Engineer: A lysine on one strand of the target reaches out to the backbone of a nanobody's CDR3 loop. The target is deoxyuridine 5'-triphosphate nucleotidohydrolase from Encephalitozoon.

Target sequence: MEEEGFSVKVLDGAKVPELINGVYKLYSNCSGKVDPRCGAKIPAGFMMKIPKRYFGKIQSTRIKKLGGVVDSDYRGEVCVIVYNDSDEEFVYEKGDEIGEMAVCEIITPNIREAGDYDPSL

Starting nanobody: ELQLVESGGGLVQAGGSLTVSCAASGRTSSILLMGWSRQAPGKERELVAVIFSRGITDYADTVKGRFTISRDNAKNTLYLQMNSLKPEDTAMYYCAAILDDDSDEEYWGQGTQVTVSG

Folding the sequences together gives this model.
């Protein structure tokens, strides 16, 4: 079955996201640090075109999570947003695993007021 | 420029509820996420809650089940509904945002004070 409308560009020197257990493992495209009690955007080294009925849901895997959402109209480099909820500097290097992304389908069922509501179903 | 202005803080009894708001103006179409942080006197700033597009949220463990973050995109307003308030929730509450621009900077408001007595 053909996947509609997805395309991925991996930037020079970036580690390709890996599909493991239904999610894509994301790797940092740069080295850096996050000061105590601060947030940062960490670039993941790829861009993705996502069809309108889907979005990407990102979770950070290294330090206190924030993550991100990749909407279908986003065309920039995918980033993992992290928050360092500690008193120590967090240091990361290019190629470090920083997050994971699930591609989620959006369903918009038509909701109508029912004449009879049956909560047993 | 993005500007963030908090409001709705005040004095509330323990066990009570309060909603704080954050009005965003300027480059609001570039917002990747918004959130609330708080800082009690003499303490480090603590992340409380964040909201991404499509209503995806995350909360600090200390507030899960009691606080609800929400955003009205038509009004460019962020909310934090705080229920079952405890004296340890007393803090200055700050609205924050991250944009999808070339800047790594976080944008912050000036804060609104929440005081929980009892």
């Amino acid at each position: 079955m053909e996947e509609e409308g997805f395309s991925v560009k991996v930037l020079d020197g970036a580690k390709v996201p890996e599909l493991i257990n239904g999610v894509y493992k994301l790797y940092s495209n740069c080295s850096g640090k996050v000061d105590p009690r601060c947030g940062a955007k960490i670039p993941a080294g790829f861009m993705m075109k996502i069809p309108k009925r889907y979005f990407g849901k990102i979770q950070s895997t290294r330090i206190k999570k924030l993550g991100g959402v990749v909407d279908s109209d986003y065309r920039g480099e995918v980033c993992v947003i992290v928050y360092n909820d500690s008193d120590e500097e967090f240091v990361y290097e290019k190629g470090d695993e920083i997050g994971e992304m699930a591609v989620c389908e959006i369903i918009t069922p038509n909701i109508r007021e029912a004449g009879d509501y049956d909560p047993s179903l | 420029e993005l500007q963030l202005v908090e409001s709705g803080g005040g004095l509330v009894q323990a066990g009570g509820s309060l909603t704080v708001s954050c009005a965003a103006s300027g480059r609001t179409s570039s917002i990747l996420l918004m959130g609330w942080s708080r800082q009690a006197p003499g303490k480090e700033r603590e992340l409380v809650a964040v909201i991404f597009s499509r209503g995806i949220t995350d909360y600090a463990d200390t507030v899960k089940g009691r606080f609800t973050i929400s955003r009205d995109n038509a009004k460019n307003t962020l909310y934090l509904q705080m229920n079952s308030l405890k004296p340890e929730d007393t803090a200055m509450y700050y609205c924050a945002a991250i944009l999808d621009d070339d800047s790594d900077e976080e944008y912050w408001g000036q804060g609104t004070q929440v005081t929980v007595s009892g």

Numbering runs sequentially along each chain, with no antibody scheme. How do the two meet?

Analyst: All structures and binding outcomes here are computed predictions, not measurements. That lysine, target Lys41, hydrogen bonds to the backbone of binder Leu99 and Asp101. In the binder's CDR2, Phe52 lies across the target stretch from Leu66 to Val69, while Ser53 and Arg54 engage target Asp71. Binder Leu32 and Leu33, in CDR1, rest against target Ile81.

Engineer: Is the binder's D100V variant predicted to bind more strongly?

Analyst: No, it is predicted to bind more weakly. Asp100 in CDR3 only grazes target Tyr74, yet with valine no reliable binding pose emerges. So slight a contact does not explain the loss. The starting design remains the running best.

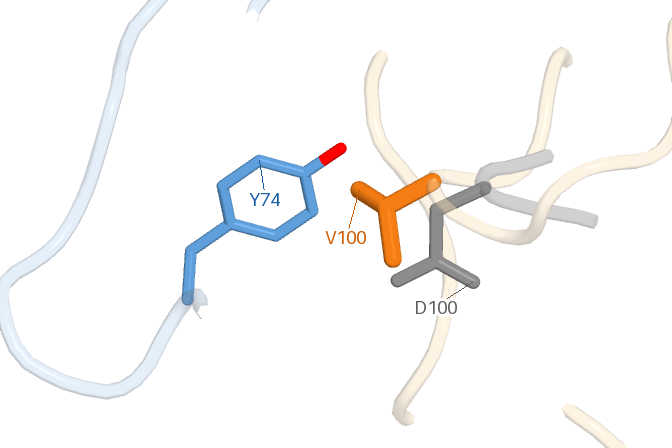
D100V beside target Tyr74, with the old side chain gray, the new one orange and target residues blue. Only one of the repeated predictions is pictured each time, with dashes for its possible hydrogen bonds; some don't hold up in repeat predictions, and the text doesn't count them.

Engineer: Suppose L32I and F52S go in together. What happens to binding?

Analyst: Predicted binding decreases. Binder Leu32 touches target Ile81 and binder Phe52 covers target Leu66 through Val69, but the variant cannot be placed with confidence. Serine is probably too small to replace the ring, though the isoleucine may also contribute. Neither is kept.

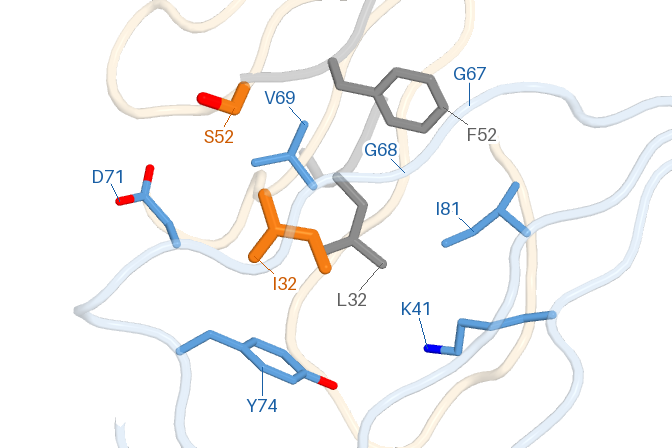
L32I and F52S, with target Gly67, Gly68, Val69 and Ile81.

Engineer: Does D104T weaken the interaction?

Analyst: No, the modelled interaction tightens, making this the running best. In CDR3, Asp104 hardly reaches target Lys41, whereas Thr104 forms a backbone-to-backbone hydrogen bond with it. Binder Arg54 also gains contact with target Val69, and binder Ile98 with target Ala40. Since the new bond uses the main chain, the benefit may come from how the loop sits.

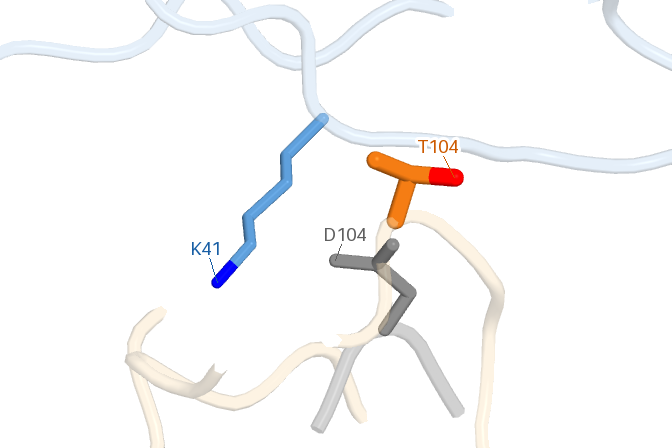
D104T next to target Lys41.

Engineer: Is R54G with T104G expected to bind more strongly?

Analyst: No, it is expected to bind far more weakly. Binder Arg54 makes a salt bridge to target Asp71 and lies against target Phe55, Val69 and Ile106, while binder Thr104 pairs with target Lys41. With both glycines, no credible pose remains. Lost charge pairing and a floppier CDR3 are both plausible causes.

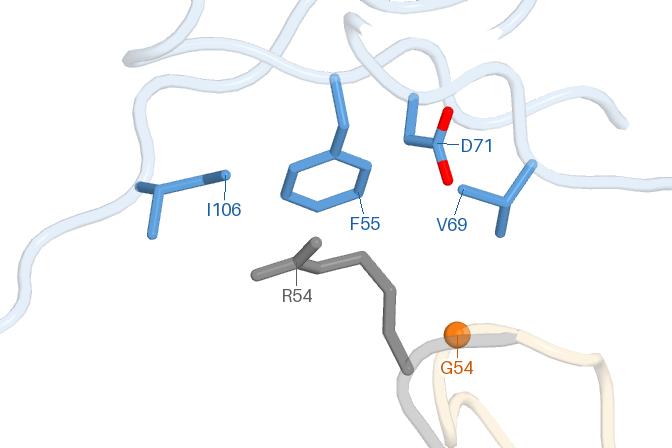
R54G among target Phe55, Val69, Asp71 and Ile106.

Engineer: What happens to binding with T104P and E106Q?

Analyst: Predicted binding stays put, as does the running best. Binder Pro104 retains the backbone bond to target Lys41, so that bond does not require threonine. Binder Gln106, like the glutamate, touches target Gly39 and hydrogen bonds to its backbone, suggesting the negative charge is dispensable.

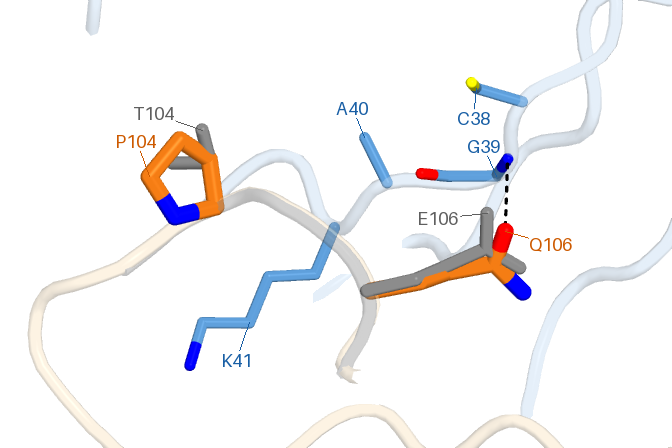
T104P and E106Q along target Cys38 through Lys41.

Engineer: Do S103D and E106K weaken the interaction?

Analyst: Yes, the predicted weakening is severe. Binder Ser103 only brushes target Lys41 and binder Glu106 bonds to target Gly39; the variant has no dependable pose. Two charges change in CDR3 at once, so neither can be singled out, and both substitutions are dropped.

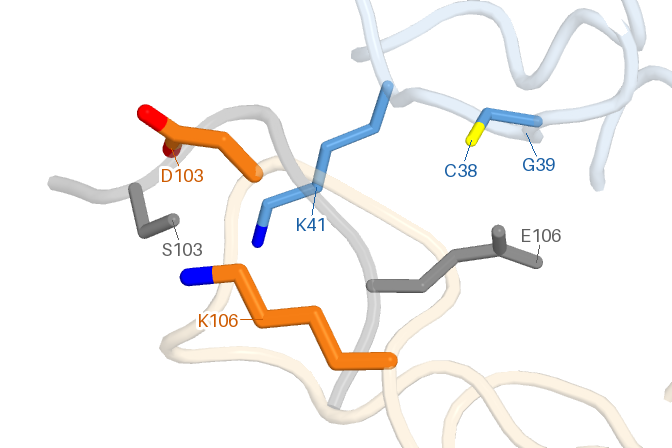
S103D and E106K near target Cys38, Gly39 and Lys41.

Engineer: Is the variant with S53A and E106F predicted to bind more strongly?

Analyst: Yes, it is predicted to bind more strongly, and becomes the running best. Binder position 53 trades its hydrogen bond to target Asp71 for contact with target Val69. Binder position 106 gives up its bond to target Gly39 and lays a ring over Gly39, Ala40 and Ile81. Binder Arg45 also loses a bond to the backbone of target Arg37. Nonpolar packing seems to outweigh these polar losses.

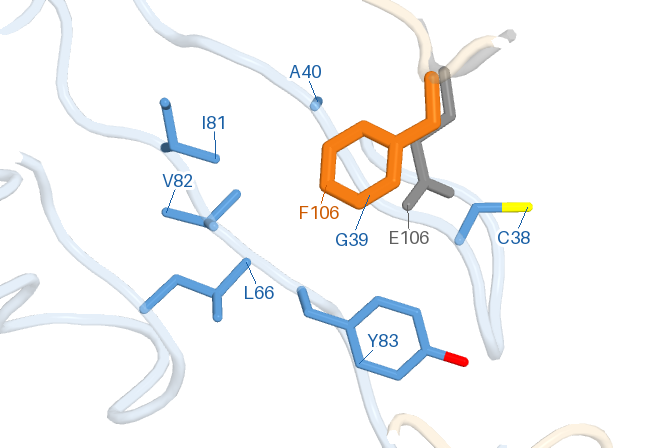
E106F against target Gly39, Ala40, Leu66, Ile81 and Tyr83.

Engineer: And if F106Q is then introduced alone?

Analyst: Predicted binding falls sharply, so binder Phe106 stays. Without its ring on target Gly39, Ala40 and Ile81, the binder has no convincing placement. Glutamine is tolerated in the earlier variant carrying Ser53 and Pro104, so dependence on the ring may vary with the rest of the binder.

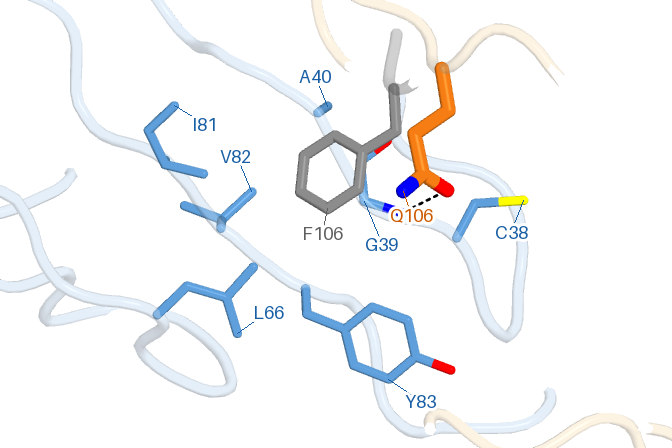
F106Q facing target Gly39, Ala40 and Ile81.

Engineer: Does F52Y weaken the interaction?

Analyst: No, the computed interaction is essentially unaffected. Binder Tyr52 still covers target Gly68 and Val69 but loses Leu66 and Gly67, while the backbone of binder Ser103 gains a bond to target Lys41. The running best keeps phenylalanine.

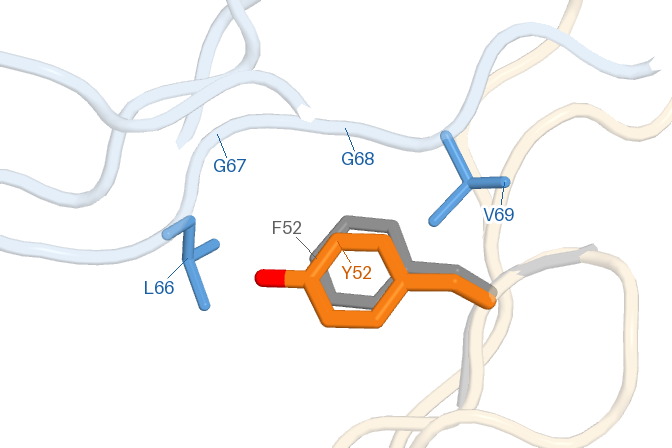
F52Y over target Leu66 through Val69.

Engineer: Is F106G expected to strengthen binding?

Analyst: No, predicted binding is far weaker. Glycine has no side chain to cover target Gly39, Ala40 and Ile81, and no trustworthy pose is found. This again suggests that the binder's Phe106 ring is an anchor.

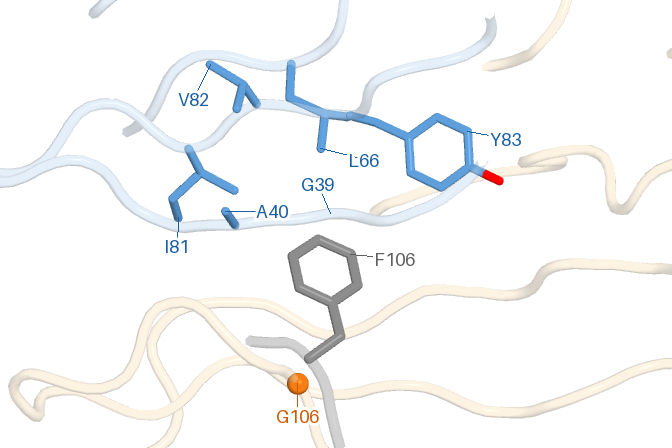
F106G laid onto the earlier design's pose, with target Gly39, Ala40 and Ile81.

Engineer: What happens with T104G and F106E together?

Analyst: Modelled binding drops steeply. The running best holds target Lys41 through Thr104 and the neighbouring nonpolar patch through Phe106; this variant has no clear pose. Losing the ring could suffice, so the glycine's share is unknown.

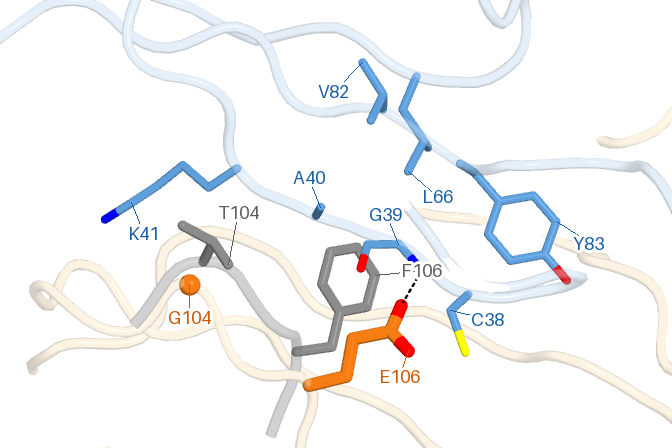
T104G and F106E beside target Gly39, Ala40 and Lys41.

Engineer: Do V50A and F52Y weaken the interaction?

Analyst: No, the predicted interaction tightens, and both enter the running best. In CDR2, Ala50 keeps little of valine's contact with target Leu66. Binder Tyr52 covers target Gly68 and Val69 and now hydrogen bonds to the backbone of Gly67. Since F52Y alone is neutral, the smaller neighbour matters, perhaps by giving tyrosine room to settle.

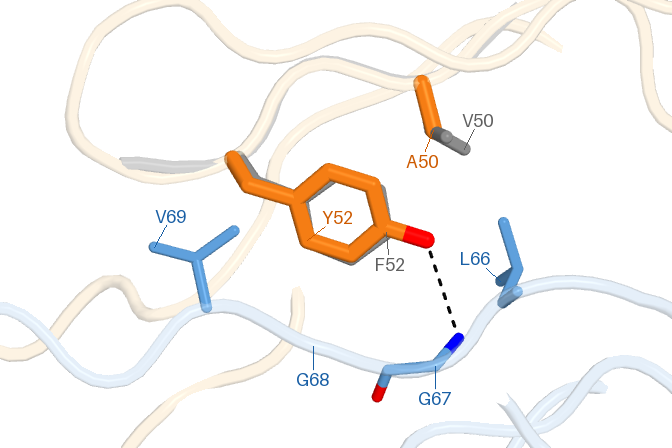
V50A and F52Y at target Leu66 through Val69.

Engineer: Is D58E with L99G predicted to bind more strongly?

Analyst: Yes, computed binding is stronger, and both carry forward. In CDR2, the longer Glu58 rests on target Leu66, which aspartate scarcely reaches. In CDR3, Gly99 preserves leucine's backbone bond to target Lys41. Binder Phe106 gains a main-chain bond with target Gly39, while binder Asp101 loses a salt bridge to target Lys41. Glycine may let the loop fit more closely, but either substitution could be responsible.

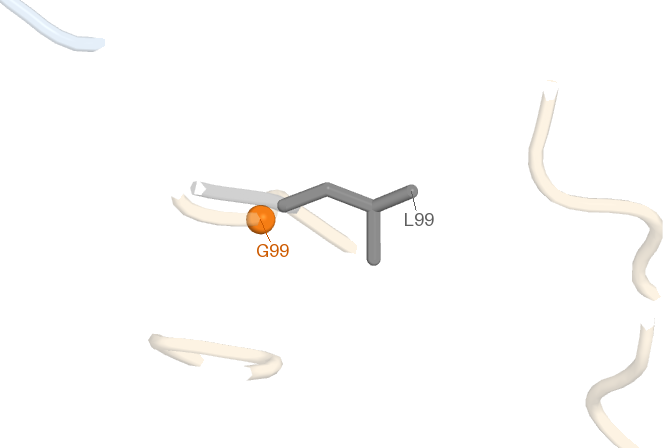
L99G, with no target residue close enough to be drawn.

Engineer: Suppose D100E and D101E are introduced. What happens to binding?

Analyst: Predicted binding holds steady, and the running best is unchanged. Binder Glu100 keeps aspartate's contact with target Tyr74 and adds a backbone bond to target Lys41; binder Glu101 retains its own. Lengthening these acidic side chains seems to offer little.

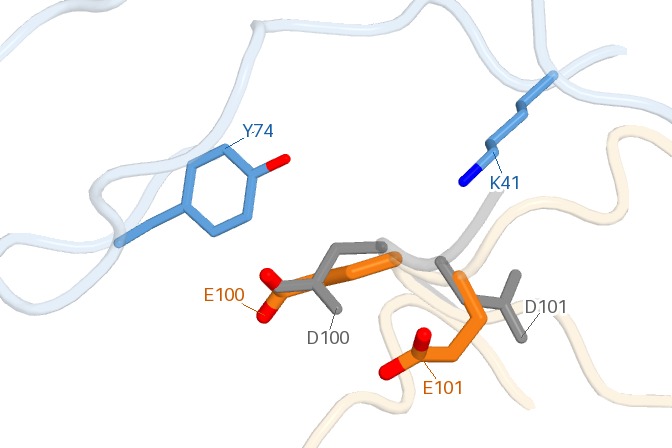
D100E and D101E near target Lys41 and Tyr74.

Engineer: Do A50V and Y52A weaken the interaction?

Analyst: Yes, the modelled interaction weakens greatly. Binder Val50 regains target Leu66, but binder Ala52 loses the hydrogen bond and only skims target Gly67 through Val69. Binder Leu33 and Leu47 also come off target Leu66. The missing ring is the likelier cause, though it is not isolated.

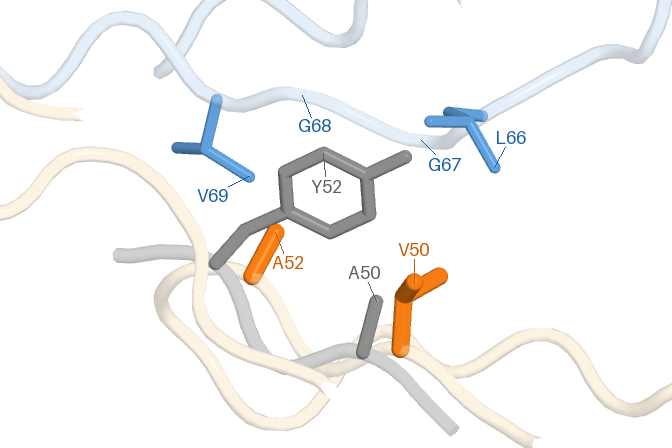
A50V and Y52A beside target Leu66 through Val69.

Engineer: Is Y52A paired with A53S expected to bind more strongly than the running best?

Analyst: No, it is expected to bind much more weakly. Binder Ser53 restores the bond to target Asp71, but binder Ala52 touches only target Gly68. Further away, binder Phe106 loses its backbone bond to target Gly39, and binder Trp108 leaves target Tyr83. A recovered hydrogen bond apparently cannot replace the ring.

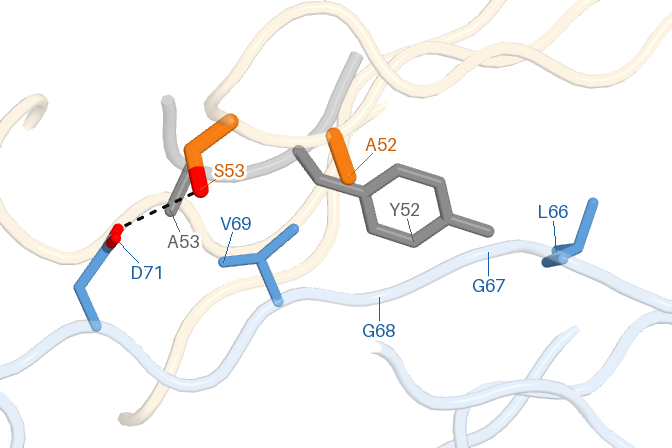
Y52A and A53S with target Leu66 through Val69 and Asp71.

Engineer: What happens to binding with Y52W and I98V?

Analyst: Predicted binding decreases sharply, and neither is kept. Binder Trp52 reaches further, to target Leu66 and Ile81, but lacks tyrosine's bond to Gly67. Val98 in CDR3 loses isoleucine's contact with target Ala40. Binder Leu33, Ala53 and Arg54 lose packing too, and new CDR3 bonds to target Lys41 do not compensate. The bulky ring may displace its neighbours, or the shorter valine may underfill its spot.

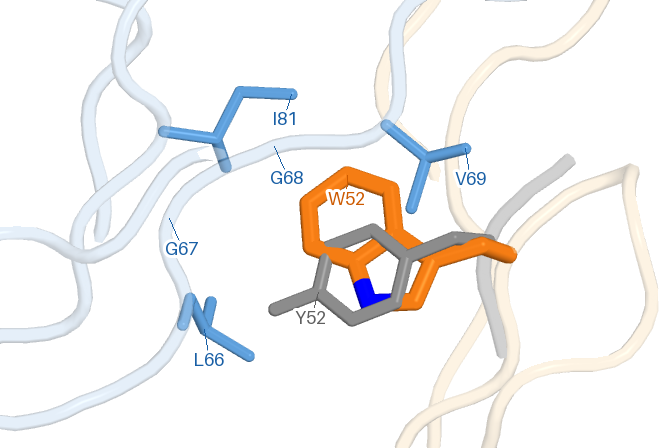
Y52W against target Leu66 through Val69 and Ile81.

Engineer: Do T104N and F106E weaken the interaction?

Analyst: Yes, they are predicted to weaken it. Binder Asn104 keeps the backbone pairing with target Lys41. Binder Glu106 bonds to target Gly39 but leaves Ala40, Leu66 and Ile81, and binder Trp108 loses target Tyr83. Binder Arg45 regains its bond to target Arg37, which seems insufficient to offset the lost packing.

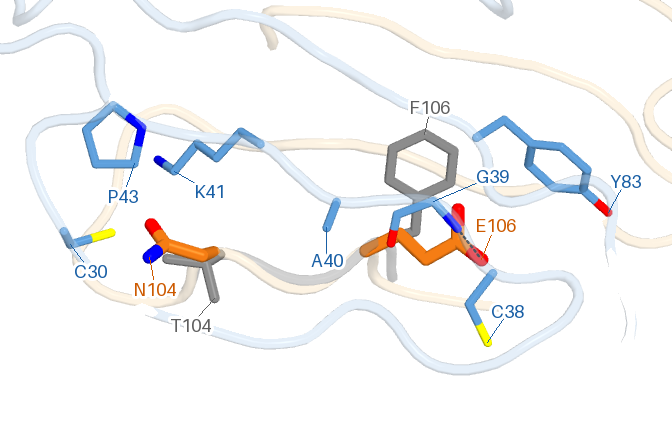
T104N and F106E near target Gly39, Ala40, Lys41 and Tyr83.

Engineer: Which design is best overall?

Analyst: The one carrying V50A, F52Y, S53A, D58E, L99G, D104T and E106F. It is predicted to bind far better than the start, with a confidently modelled interface.

Final sequence: ELQLVESGGGLVQAGGSLTVSCAASGRTSSILLMGWSRQAPGKERELVAAIYARGITEYADTVKGRFTISRDNAKNTLYLQMNSLKPEDTAMYYCAAIGDDDSTEFYWGQGTQVTVSG

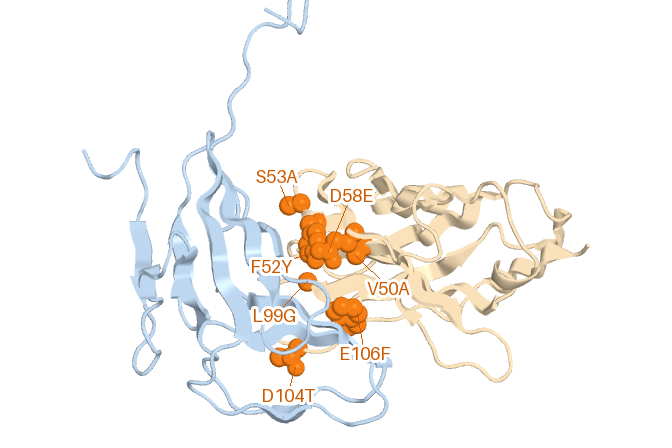
The final complex, with the target pale blue, the binder pale orange and side chains that differ from the start as orange spheres.

Engineer: What does this target want from a binder?

Analyst: The predictions favor two aromatic anchors on the binder. Phe106 covers target Gly39, Ala40, Leu66 and Ile81, and Tyr52, beside a small Ala50, covers target Gly67 through Val69. Both patches contain glycine, whose exposed backbone probably suits a flat ring.

They also favor a CDR3 that holds target Lys41 through backbone at positions 99, 101 and 104, where several side chains preserve the bonds. Binder Arg54 supplies a positive charge for target Asp71, while binder Leu33, Leu47, Ile56, Ile98 and Trp108 add nonpolar packing.

They disfavor replacing binder Phe106 with glycine or a polar residue, and prefer threonine to aspartate at 104 and aspartate to valine at 100. Small residues or tryptophan at 52, and glycine at 54 or 104, also look worth avoiding, although that evidence comes only from paired substitutions.